Mutating a nanobody against a DUF1493 family protein

The surface covered by the binder was an acidic stretch of helix and loop, with hydrophobic side chains set among its carboxylates. It belonged to a DUF1493 family protein from Capnocytophaga, and the binder was a 124-residue nanobody (VHH). All structures and binding effects described here were computed, not measured.

Target sequence: MREELQQLIEKFVGKEAFSSQTALNKELHIEGDDAEDLLVAFSEAFEVDISDFPFDDYFYSESKVPYLWFIKFLGLGKEKKPFYIYQLETAIKIKRLL

Starting binder: QVQLVETGGGLVQPGGSLRLSCTASGFYIRFAHMNWVRQAPGKGLEWLSLIRQGGGETSYADSVKGRFTISRDNAKNTLYLQMNSLQPDDTAVYFCARSRLGSTAESVDALDHWGQGTQVTVSS

Predicted starting complex, target first:
């Protein structure tokens, strides 16, 4: 993992241990505005086009973040795909996050 | 699928004001650099304004600087163009458009998704 990418992610999660195989949403619990802010910062730092990224497939909107346990308990939320850090590494290589 | 729909065009008197709206679907407007472009009758496309992803830094063509303001509402996934001090030369079809490949180039050649356009007519 690039040192610059690790430093970027650390701004959002602190000094928690993570690797390319760590899921930002499922394991580090980055959601809502934090997820949006991370992706914008990533796009700007690495010159990666994120305009086509299907955000709703992976992350909950900020309005739902306080209620995630309750939404899931009732079976009302859509199942989100895990978003792995290696997807950011791939996006750096191809200049696009898909 | 990416879709852009402009509304708010119409007939306005010289010196008047109009606000255009562009509702985006199929992507988050916050993740894109968004533009306004116009085409006057019998003329080519003219790039007018850009609002950048994220923090929303803006830029304008000299022809509209000081009179037009680009803005957006991320919660509504909507782009706006506030047009003040309108003159007959501002008569055109106005389009919103998304920059391709994350480009910040201030050019119609950098745009990959366009709305259908909305007519603005400035006449006494």
């Amino acid at each position: 993992m690039r040192e610059e990418l690790q430093q970027l992610i650390e701004k959002f999660v602190g000094k928690e241990a993570f690797s390319s195989q760590t899921a930002l949403n499922k394991e580090l619990h980055i959601e809502g505005d934090d997820a949006e802010d991370l992706l914008v910062a990533f796009s700007e730092a690495f010159e990666v086009d994120i305009s086509d990224f299907p955000f709703d497939d992976y992350f909950y909107s900020e309005s739902k973040v306080p209620y995630l346990w309750f939404i899931k308990f009732l079976g009302l939320g859509k199942e989100k795909k895990p978003f792995y850090i290696y997807q950011l590494e791939t996006a750096i290589k191809i200049k696009r996050l898909l | 699928q990416v879709q852009l729909v402009e509304t708010g065009g119409g007939l306005v008197q010289p010196g008047g004001s109009l606000r255009l709206s562009c509702t985006a679907s199929g992507f988050y407007i916050r993740f894109a650099h968004m533009n306004w472009v116009r085409q006057a009758p019998g003329k080519g496309l003219e790039w007018l304004s850009l609002i950048r992803q994220g923090g929303g830094e803006t830029s304008y063509a000299d022809s509209v600087k000081g009179r037009f303001t680009i803005s957006r509402d991320n919660a509504k996934n909507t782009l706006y163009l506030q047009m003040n001090s309108l003159q007959p030369d501002d008569t055109a079809v106005y389009f919103c458009a998304r920059s391709r490949l994350g480009s910040t180039a201030e050019s119609v050649d950098a745009l990959d998704h366009w709305g259908q356009g909305t007519q603005v007519t400035v006449s006494s």

Residues are numbered sequentially along each chain, not by an antibody scheme. In the starting binder's CDR1, Tyr28, Arg30 and Phe31 met the target around Glu36, Val40 and Phe55. Gln53 of CDR2 reached target Ser43, and Arg98 of CDR3 reached target Ser51 and Asp52. Each mutation was made in the running best, initially this starting binder, and only improvements were carried forward.

1. The Phe31→Tyr variant's predicted affinity for the target decreased sharply. Phenylalanine had nestled against target Glu36, Leu39, Val40, Ile50 and Phe55, whereas the tyrosine variant could not be placed reliably. Tyrosine adds only a hydroxyl, but this largely nonpolar site probably offered it neither room nor a hydrogen-bond partner.

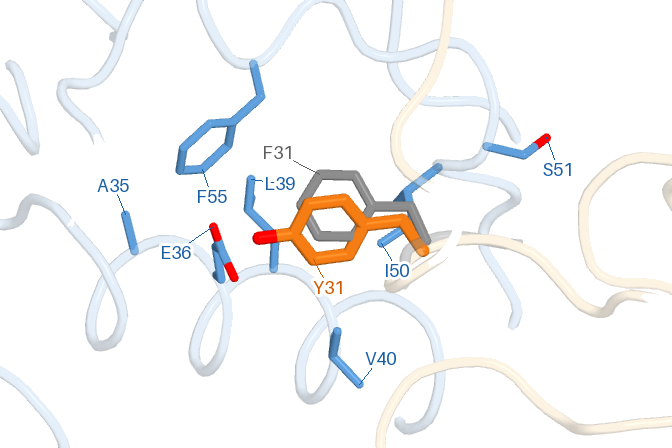
Phe31→Tyr is laid onto the earlier design's pose, with the old side chain gray, the new one orange and target residues, including Leu39, Ile50 and Phe55, blue. Here and below, any dashes link polar atoms that lie close in one sampled model; the description keeps to bonds found in a majority of the models.

2. Taken alone, the Tyr28→Ile variant was predicted to bind the target more tightly than the running best. Tyrosine had lain against target Glu36, Phe55 and Asp56 and hydrogen-bonded to Asp56. Isoleucine kept only the Phe55 contact, while binder Leu101 gained one with target Arg96. A compact hydrophobic group may have suited Phe55 better, and exposed hydrogen bonds often contribute little because water competes for them. Ile28 was carried forward.

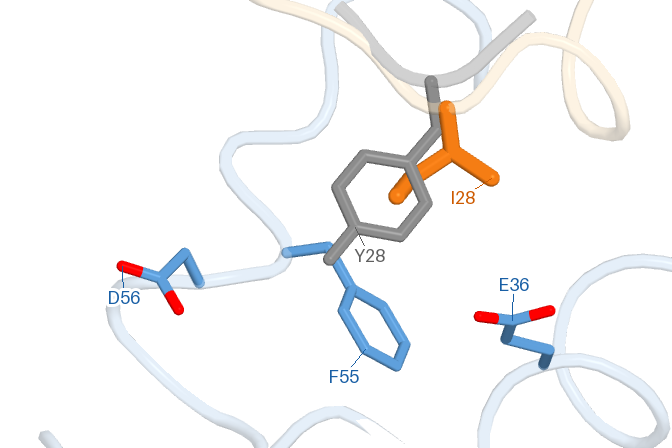
Tyr28→Ile is shown beside target Glu36, Phe55 and Asp56.

3. Against the target, the Gly54→Arg variant performed far worse than the running best in the predictions. This CDR2 glycine had only grazed target Val40 and Glu44, and with arginine no dependable binding arrangement emerged. Although its charge complemented the surface, arginine may have crowded the target helix or disturbed a turn that favored glycine.

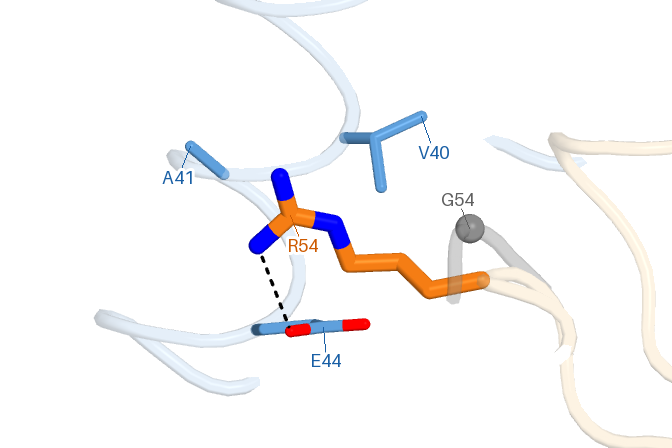
Gly54→Arg is shown with target Val40, Ala41 and Glu44.

4. With Gly54→Ile introduced, the modelled affinity of the binder for the target fell steeply. Glycine's light contact with target Val40 and Glu44 again gave way to an uncertain complex. Since a charged and a hydrophobic replacement both did harm, bulk or backbone geometry seemed a likelier cause than polarity.

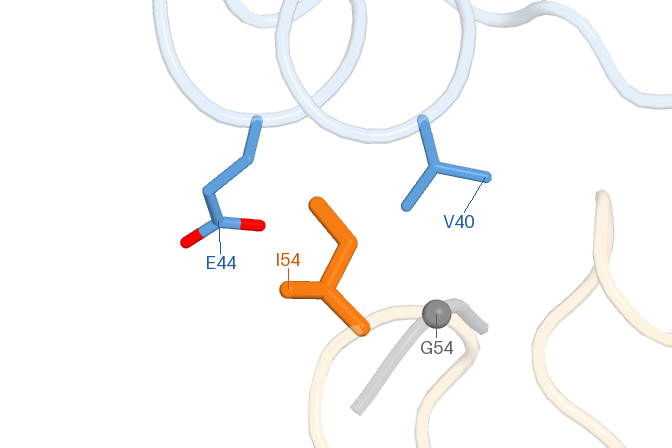
Gly54→Ile appears beside target Val40 and Glu44.

5. Arg30→Gly in the binder, when compared with the running best, produced looser predicted binding. Arginine had formed salt bridges with target Glu36 and Asp37 and rested against Asp37 and Val40. Glycine merely brushed Val40. The mutation removed charge and packing together while making the loop more flexible, so the loss could not be assigned to any one of these.

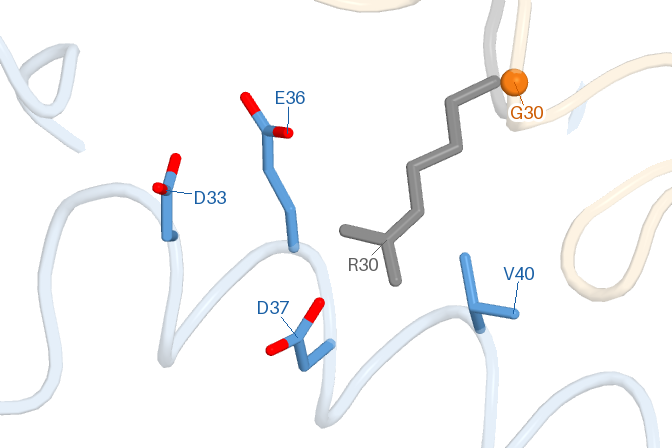
Arg30→Gly is shown with target Asp33, Glu36, Asp37 and Val40.

6. The Gln53→His variant's computed affinity for the target decreased. Glutamine had hydrogen-bonded to target Ser43, whereas histidine only leaned against it, and binder Leu101 lost its contact with target Arg96. Histidine can form hydrogen bonds, but its rigid ring probably could not reproduce the reach and angle of the glutamine amide.

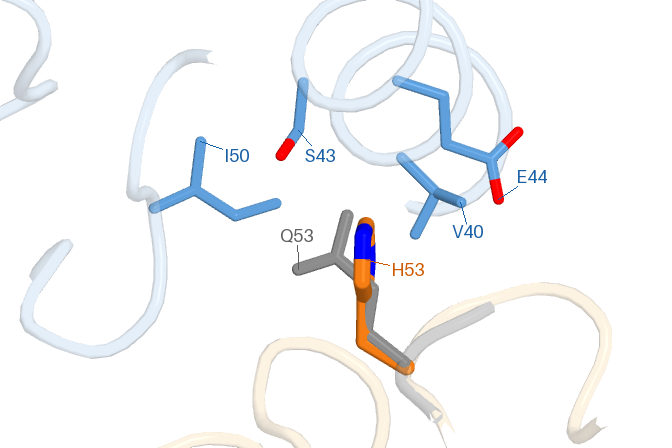
Gln53→His appears among target Val40, Ser43, Glu44 and Ile50.

7. On its own, the Arg30→His variant was expected to bind the target far less tightly than the running best. The salt bridges to target Glu36 and Asp37 disappeared, leaving faint contact with those residues and Val40. Binder Arg98 also lost its hydrogen bond to the backbone of target Ser51, and binder Leu101 left target Arg96. A poorly fitting ring in CDR1 may therefore have unsettled CDR3 as well.

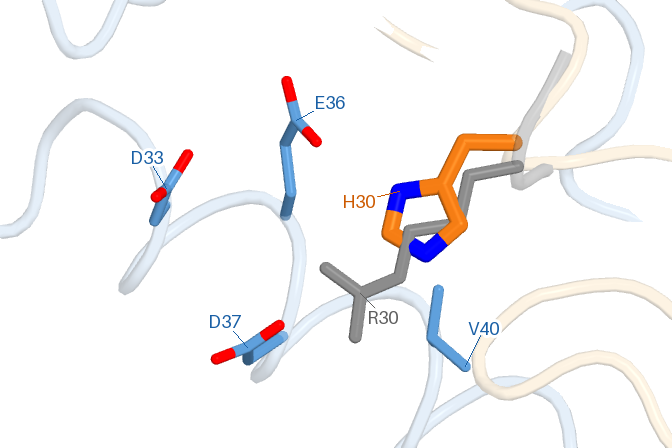
Arg30→His is shown near target Glu36, Asp37 and Val40.

8. Against the target, the Gly102→Arg variant was predicted to perform on par with the running best. This CDR3 glycine had scarcely reached target Asp49. Arginine lay along target Glu47, Val48 and Asp49 and hydrogen-bonded to both the side chain and backbone of target Ser43. The cost of immobilizing and dehydrating a long, charged side chain may have cancelled these gains, and the mutation was not kept.

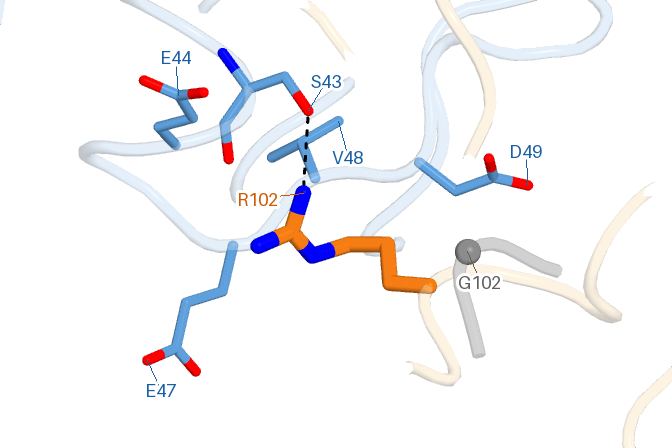
Gly102→Arg is shown with target Ser43, Glu47, Val48 and Asp49.

9. With Leu101→Gly introduced, the predicted affinity of the binder for the target rose. Leucine had rested on target Arg96, while glycine only skimmed target Asp49. The contacts did not explain the gain, though glycine may have let CDR3 settle with less strain. Gly101 joined Ile28 in the running best.

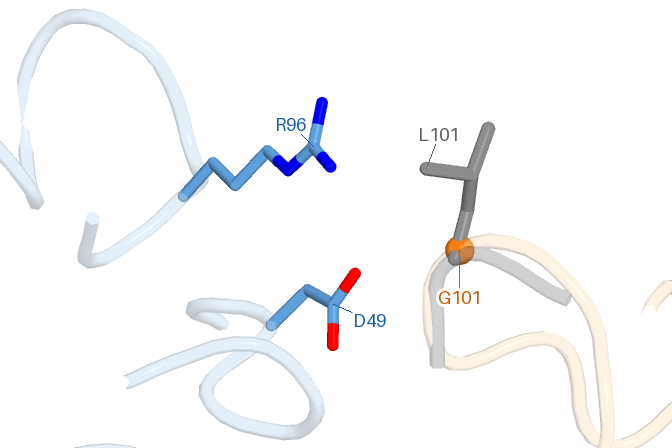
Leu101→Gly appears with target Asp49 and Arg96.

10. Phe31→Ser in the binder, when compared with the running best, produced much looser modelled binding. The ring had fitted among target Glu36, Leu39, Val40, Ile50 and Phe55, and with serine the binder had no convincing placement. A small polar group presumably left this hydrophobic site unfilled.

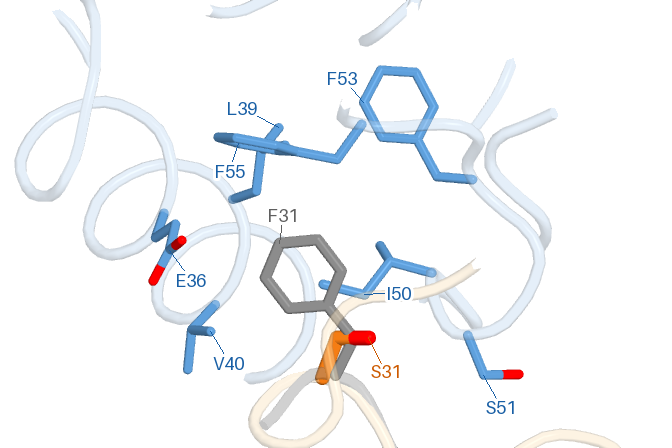
Phe31→Ser is shown among target Leu39, Val40, Ile50 and Phe55.

11. The Gly102→Ile variant's predicted affinity for the target increased. Where glycine had hardly met target Asp49, isoleucine packed against both Glu47 and Asp49. Even acidic residues offer nonpolar carbon surface, which isoleucine may have covered at less cost than arginine, although arginine had been tried before binder position 101 changed. Ile102 was carried forward.

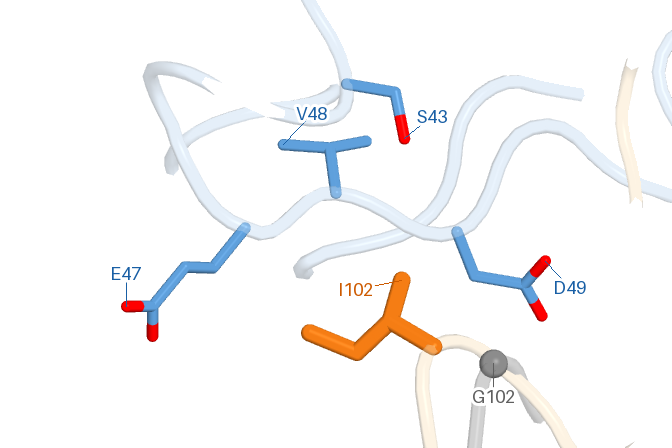
Gly102→Ile appears beside target Glu47, Val48 and Asp49.

12. Taken alone, the Gln53→Val variant was expected to bind the target less tightly than the running best. The hydrogen bond to target Ser43 was exchanged for packing against target Val40. Both histidine and valine had now lost that bond and fared worse, suggesting that it was worth more than the contacts replacing it.

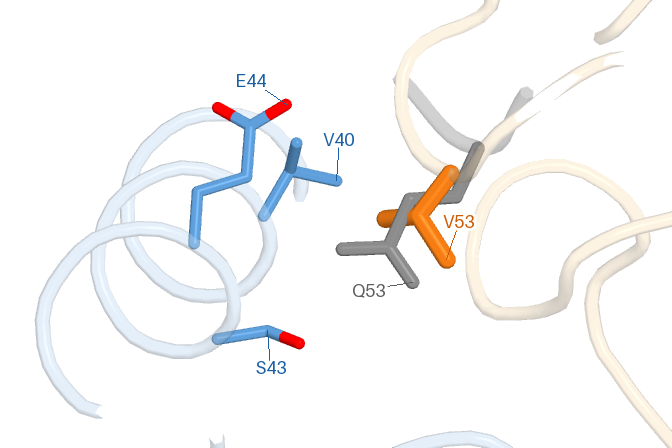
Gln53→Val is shown with target Val40, Ser43 and Glu44.

13. Against the target, the Phe31→Leu variant performed about as well as the running best in the predictions. Leucine kept contact with target Ile50 and Phe55 but gave up Glu36, Leu39 and Val40. Set beside tyrosine and serine, this suggested that the site needed a sizeable, wholly nonpolar side chain, not necessarily an aromatic one. The binder retained Phe31.

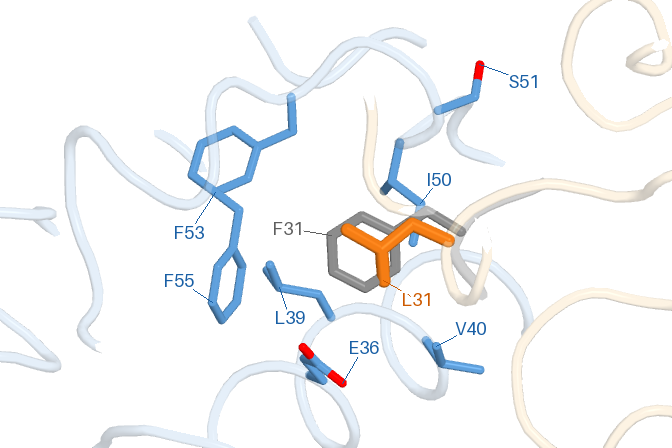
Phe31→Leu appears among target Leu39, Val40, Ile50 and Phe55.

14. With Arg30→Ile introduced, the computed affinity of the binder for the target held steady. Isoleucine packed against target Glu36 alone, without arginine's salt bridges to Glu36 and Asp37 or its contact with Val40. Positive charge thus seemed dispensable in this design. Firm packing against the helix, which glycine and histidine had lacked, may have mattered more. Binder Arg30 stayed in place.

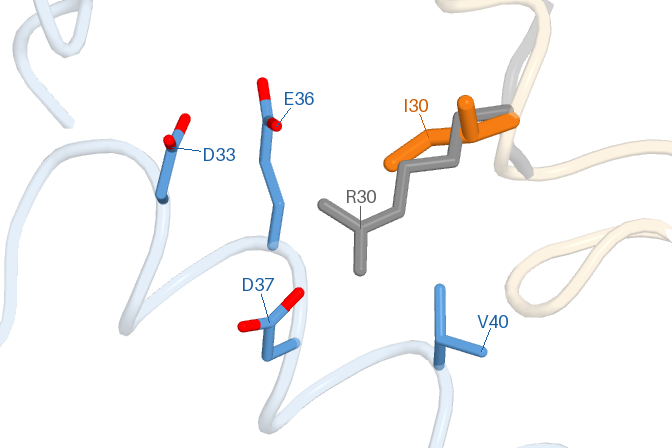
Arg30→Ile is shown near target Glu36, Asp37 and Val40.

15. Ile102→Leu in the binder, when compared with the running best, produced roughly equivalent predicted binding. Leucine preserved the contacts with target Glu47 and Asp49 and added Val48. This loop apparently accepted either branching pattern in an aliphatic side chain of this size, and isoleucine was retained.

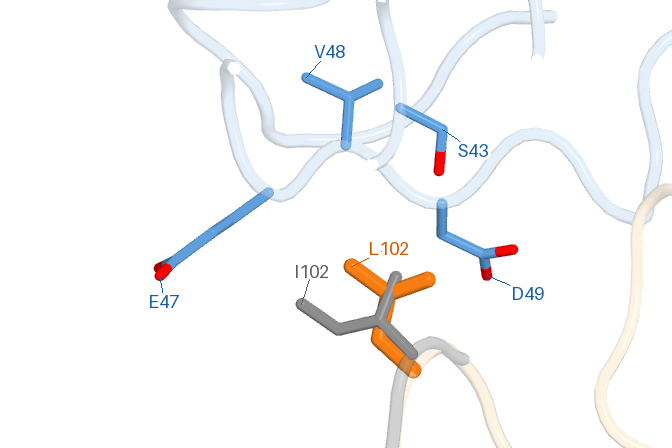
Ile102→Leu appears beside target Glu47, Val48 and Asp49.

16. The Ala32→Asp variant's modelled affinity for the target decreased greatly. This CDR1 alanine had just grazed target Ser51, and the aspartate variant yielded no trustworthy complex. A carboxylate here was probably costly to bury and may have been repelled by the acidic surface.

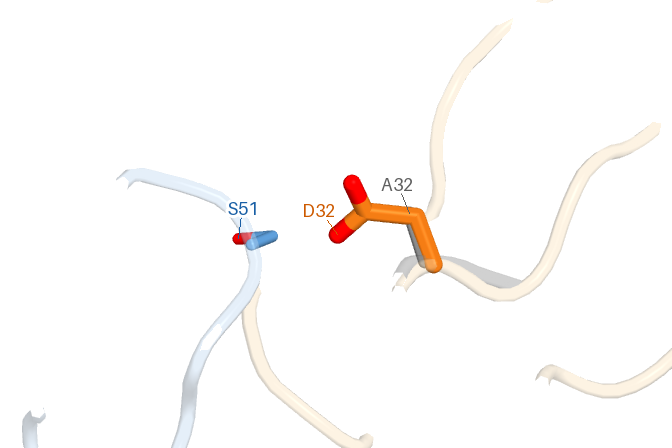
Ala32→Asp is laid onto the earlier design's pose beside target Ser51.

17. Taken alone in the updated design, Gly54→Arg was predicted to make binding less tight than in the running best. Glycine had lightly touched target Val40, whereas arginine this time packed against Val40 and Glu44 and formed a salt bridge with Glu44. The penalty was milder than before, but even these contacts apparently failed to repay the loss of glycine's small size or backbone freedom.

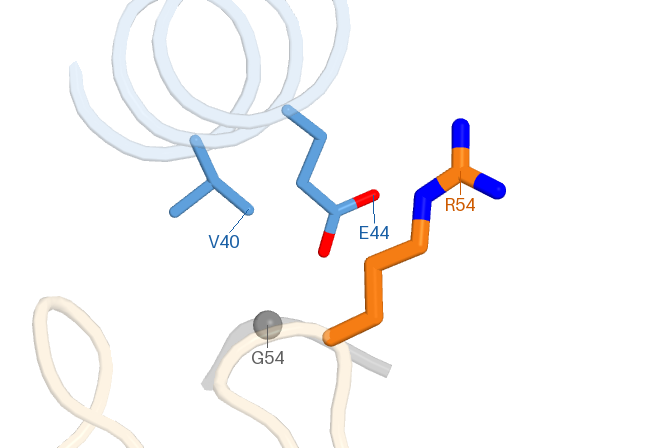
Gly54→Arg is shown beside target Val40 and Glu44.

18. Against the target, the Arg98→Asn variant was predicted to perform far worse than the running best. Arginine had rested on target Ser51, hydrogen-bonded to its backbone and formed a salt bridge with target Asp52. Asparagine kept only a glancing contact with Ser51. Being shorter and neutral, it probably could not anchor CDR3 to this loop.

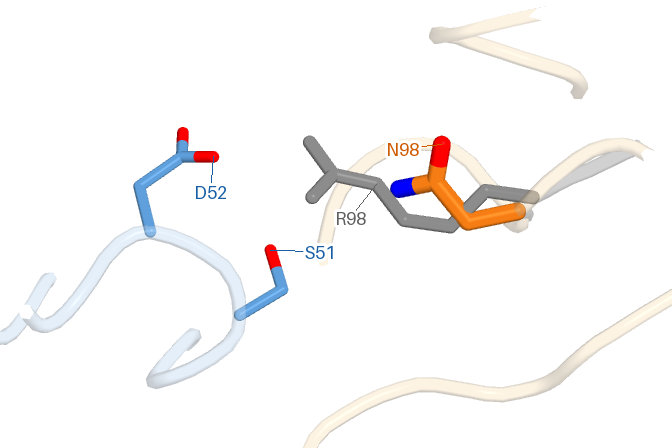
Arg98→Asn appears with target Ser51 and Asp52.

19. With Phe27→Met introduced, the predicted affinity of the binder for the target was essentially unchanged. Both side chains made only marginal contact with target Ser51, so this CDR1 position probably contributed little directly. The binder kept Phe27.

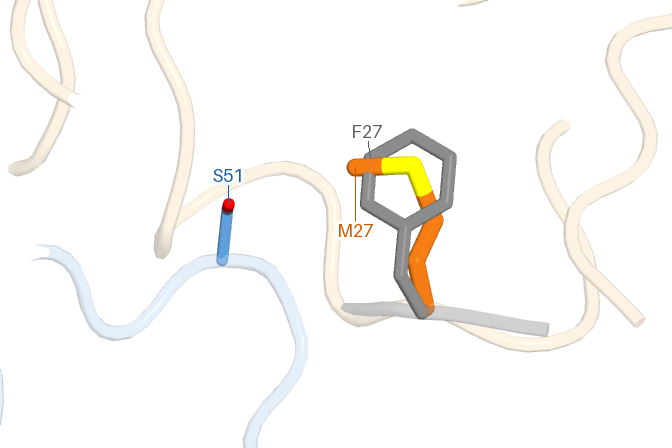
Phe27→Met is shown near target Ser51.

The best design overall was Tyr28→Ile/Leu101→Gly/Gly102→Ile. It ranked far above the start in predicted binding, and its interface was modelled with confidence.

Final binder: QVQLVETGGGLVQPGGSLRLSCTASGFIIRFAHMNWVRQAPGKGLEWLSLIRQGGGETSYADSVKGRFTISRDNAKNTLYLQMNSLQPDDTAVYFCARSRGISTAESVDALDHWGQGTQVTVSS

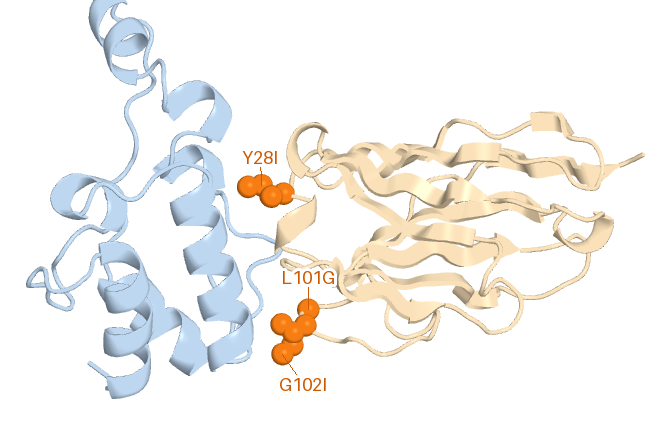
The whole final complex is shown with the target pale blue, the binder pale orange and the side chains changed by Tyr28→Ile/Leu101→Gly/Gly102→Ile as orange spheres.

The predictions favored an interface carried by binder positions 31, 98, 53 and 30. Position 31 needed a large nonpolar side chain, phenylalanine or leucine, against target Ile50 and Phe55. Position 98 favored arginine, reaching target Ser51 and Asp52, and position 53 favored glutamine, hydrogen-bonded to target Ser43. Position 30 needed a side chain that packed against the helix around target Glu36, with arginine and isoleucine serving about equally.

Around these binder anchors, the predictions favored isoleucine at 28 against target Phe55, isoleucine or leucine at 102 against target Glu47 and Asp49, and glycine at 54 and 101. They argued against hydroxyl-bearing residues at 31, aspartate at 32, glycine or histidine at 30, and replacements that broke the polar contacts at 53 or 98. They also disfavored bulk at 54, even when it brought a new salt bridge.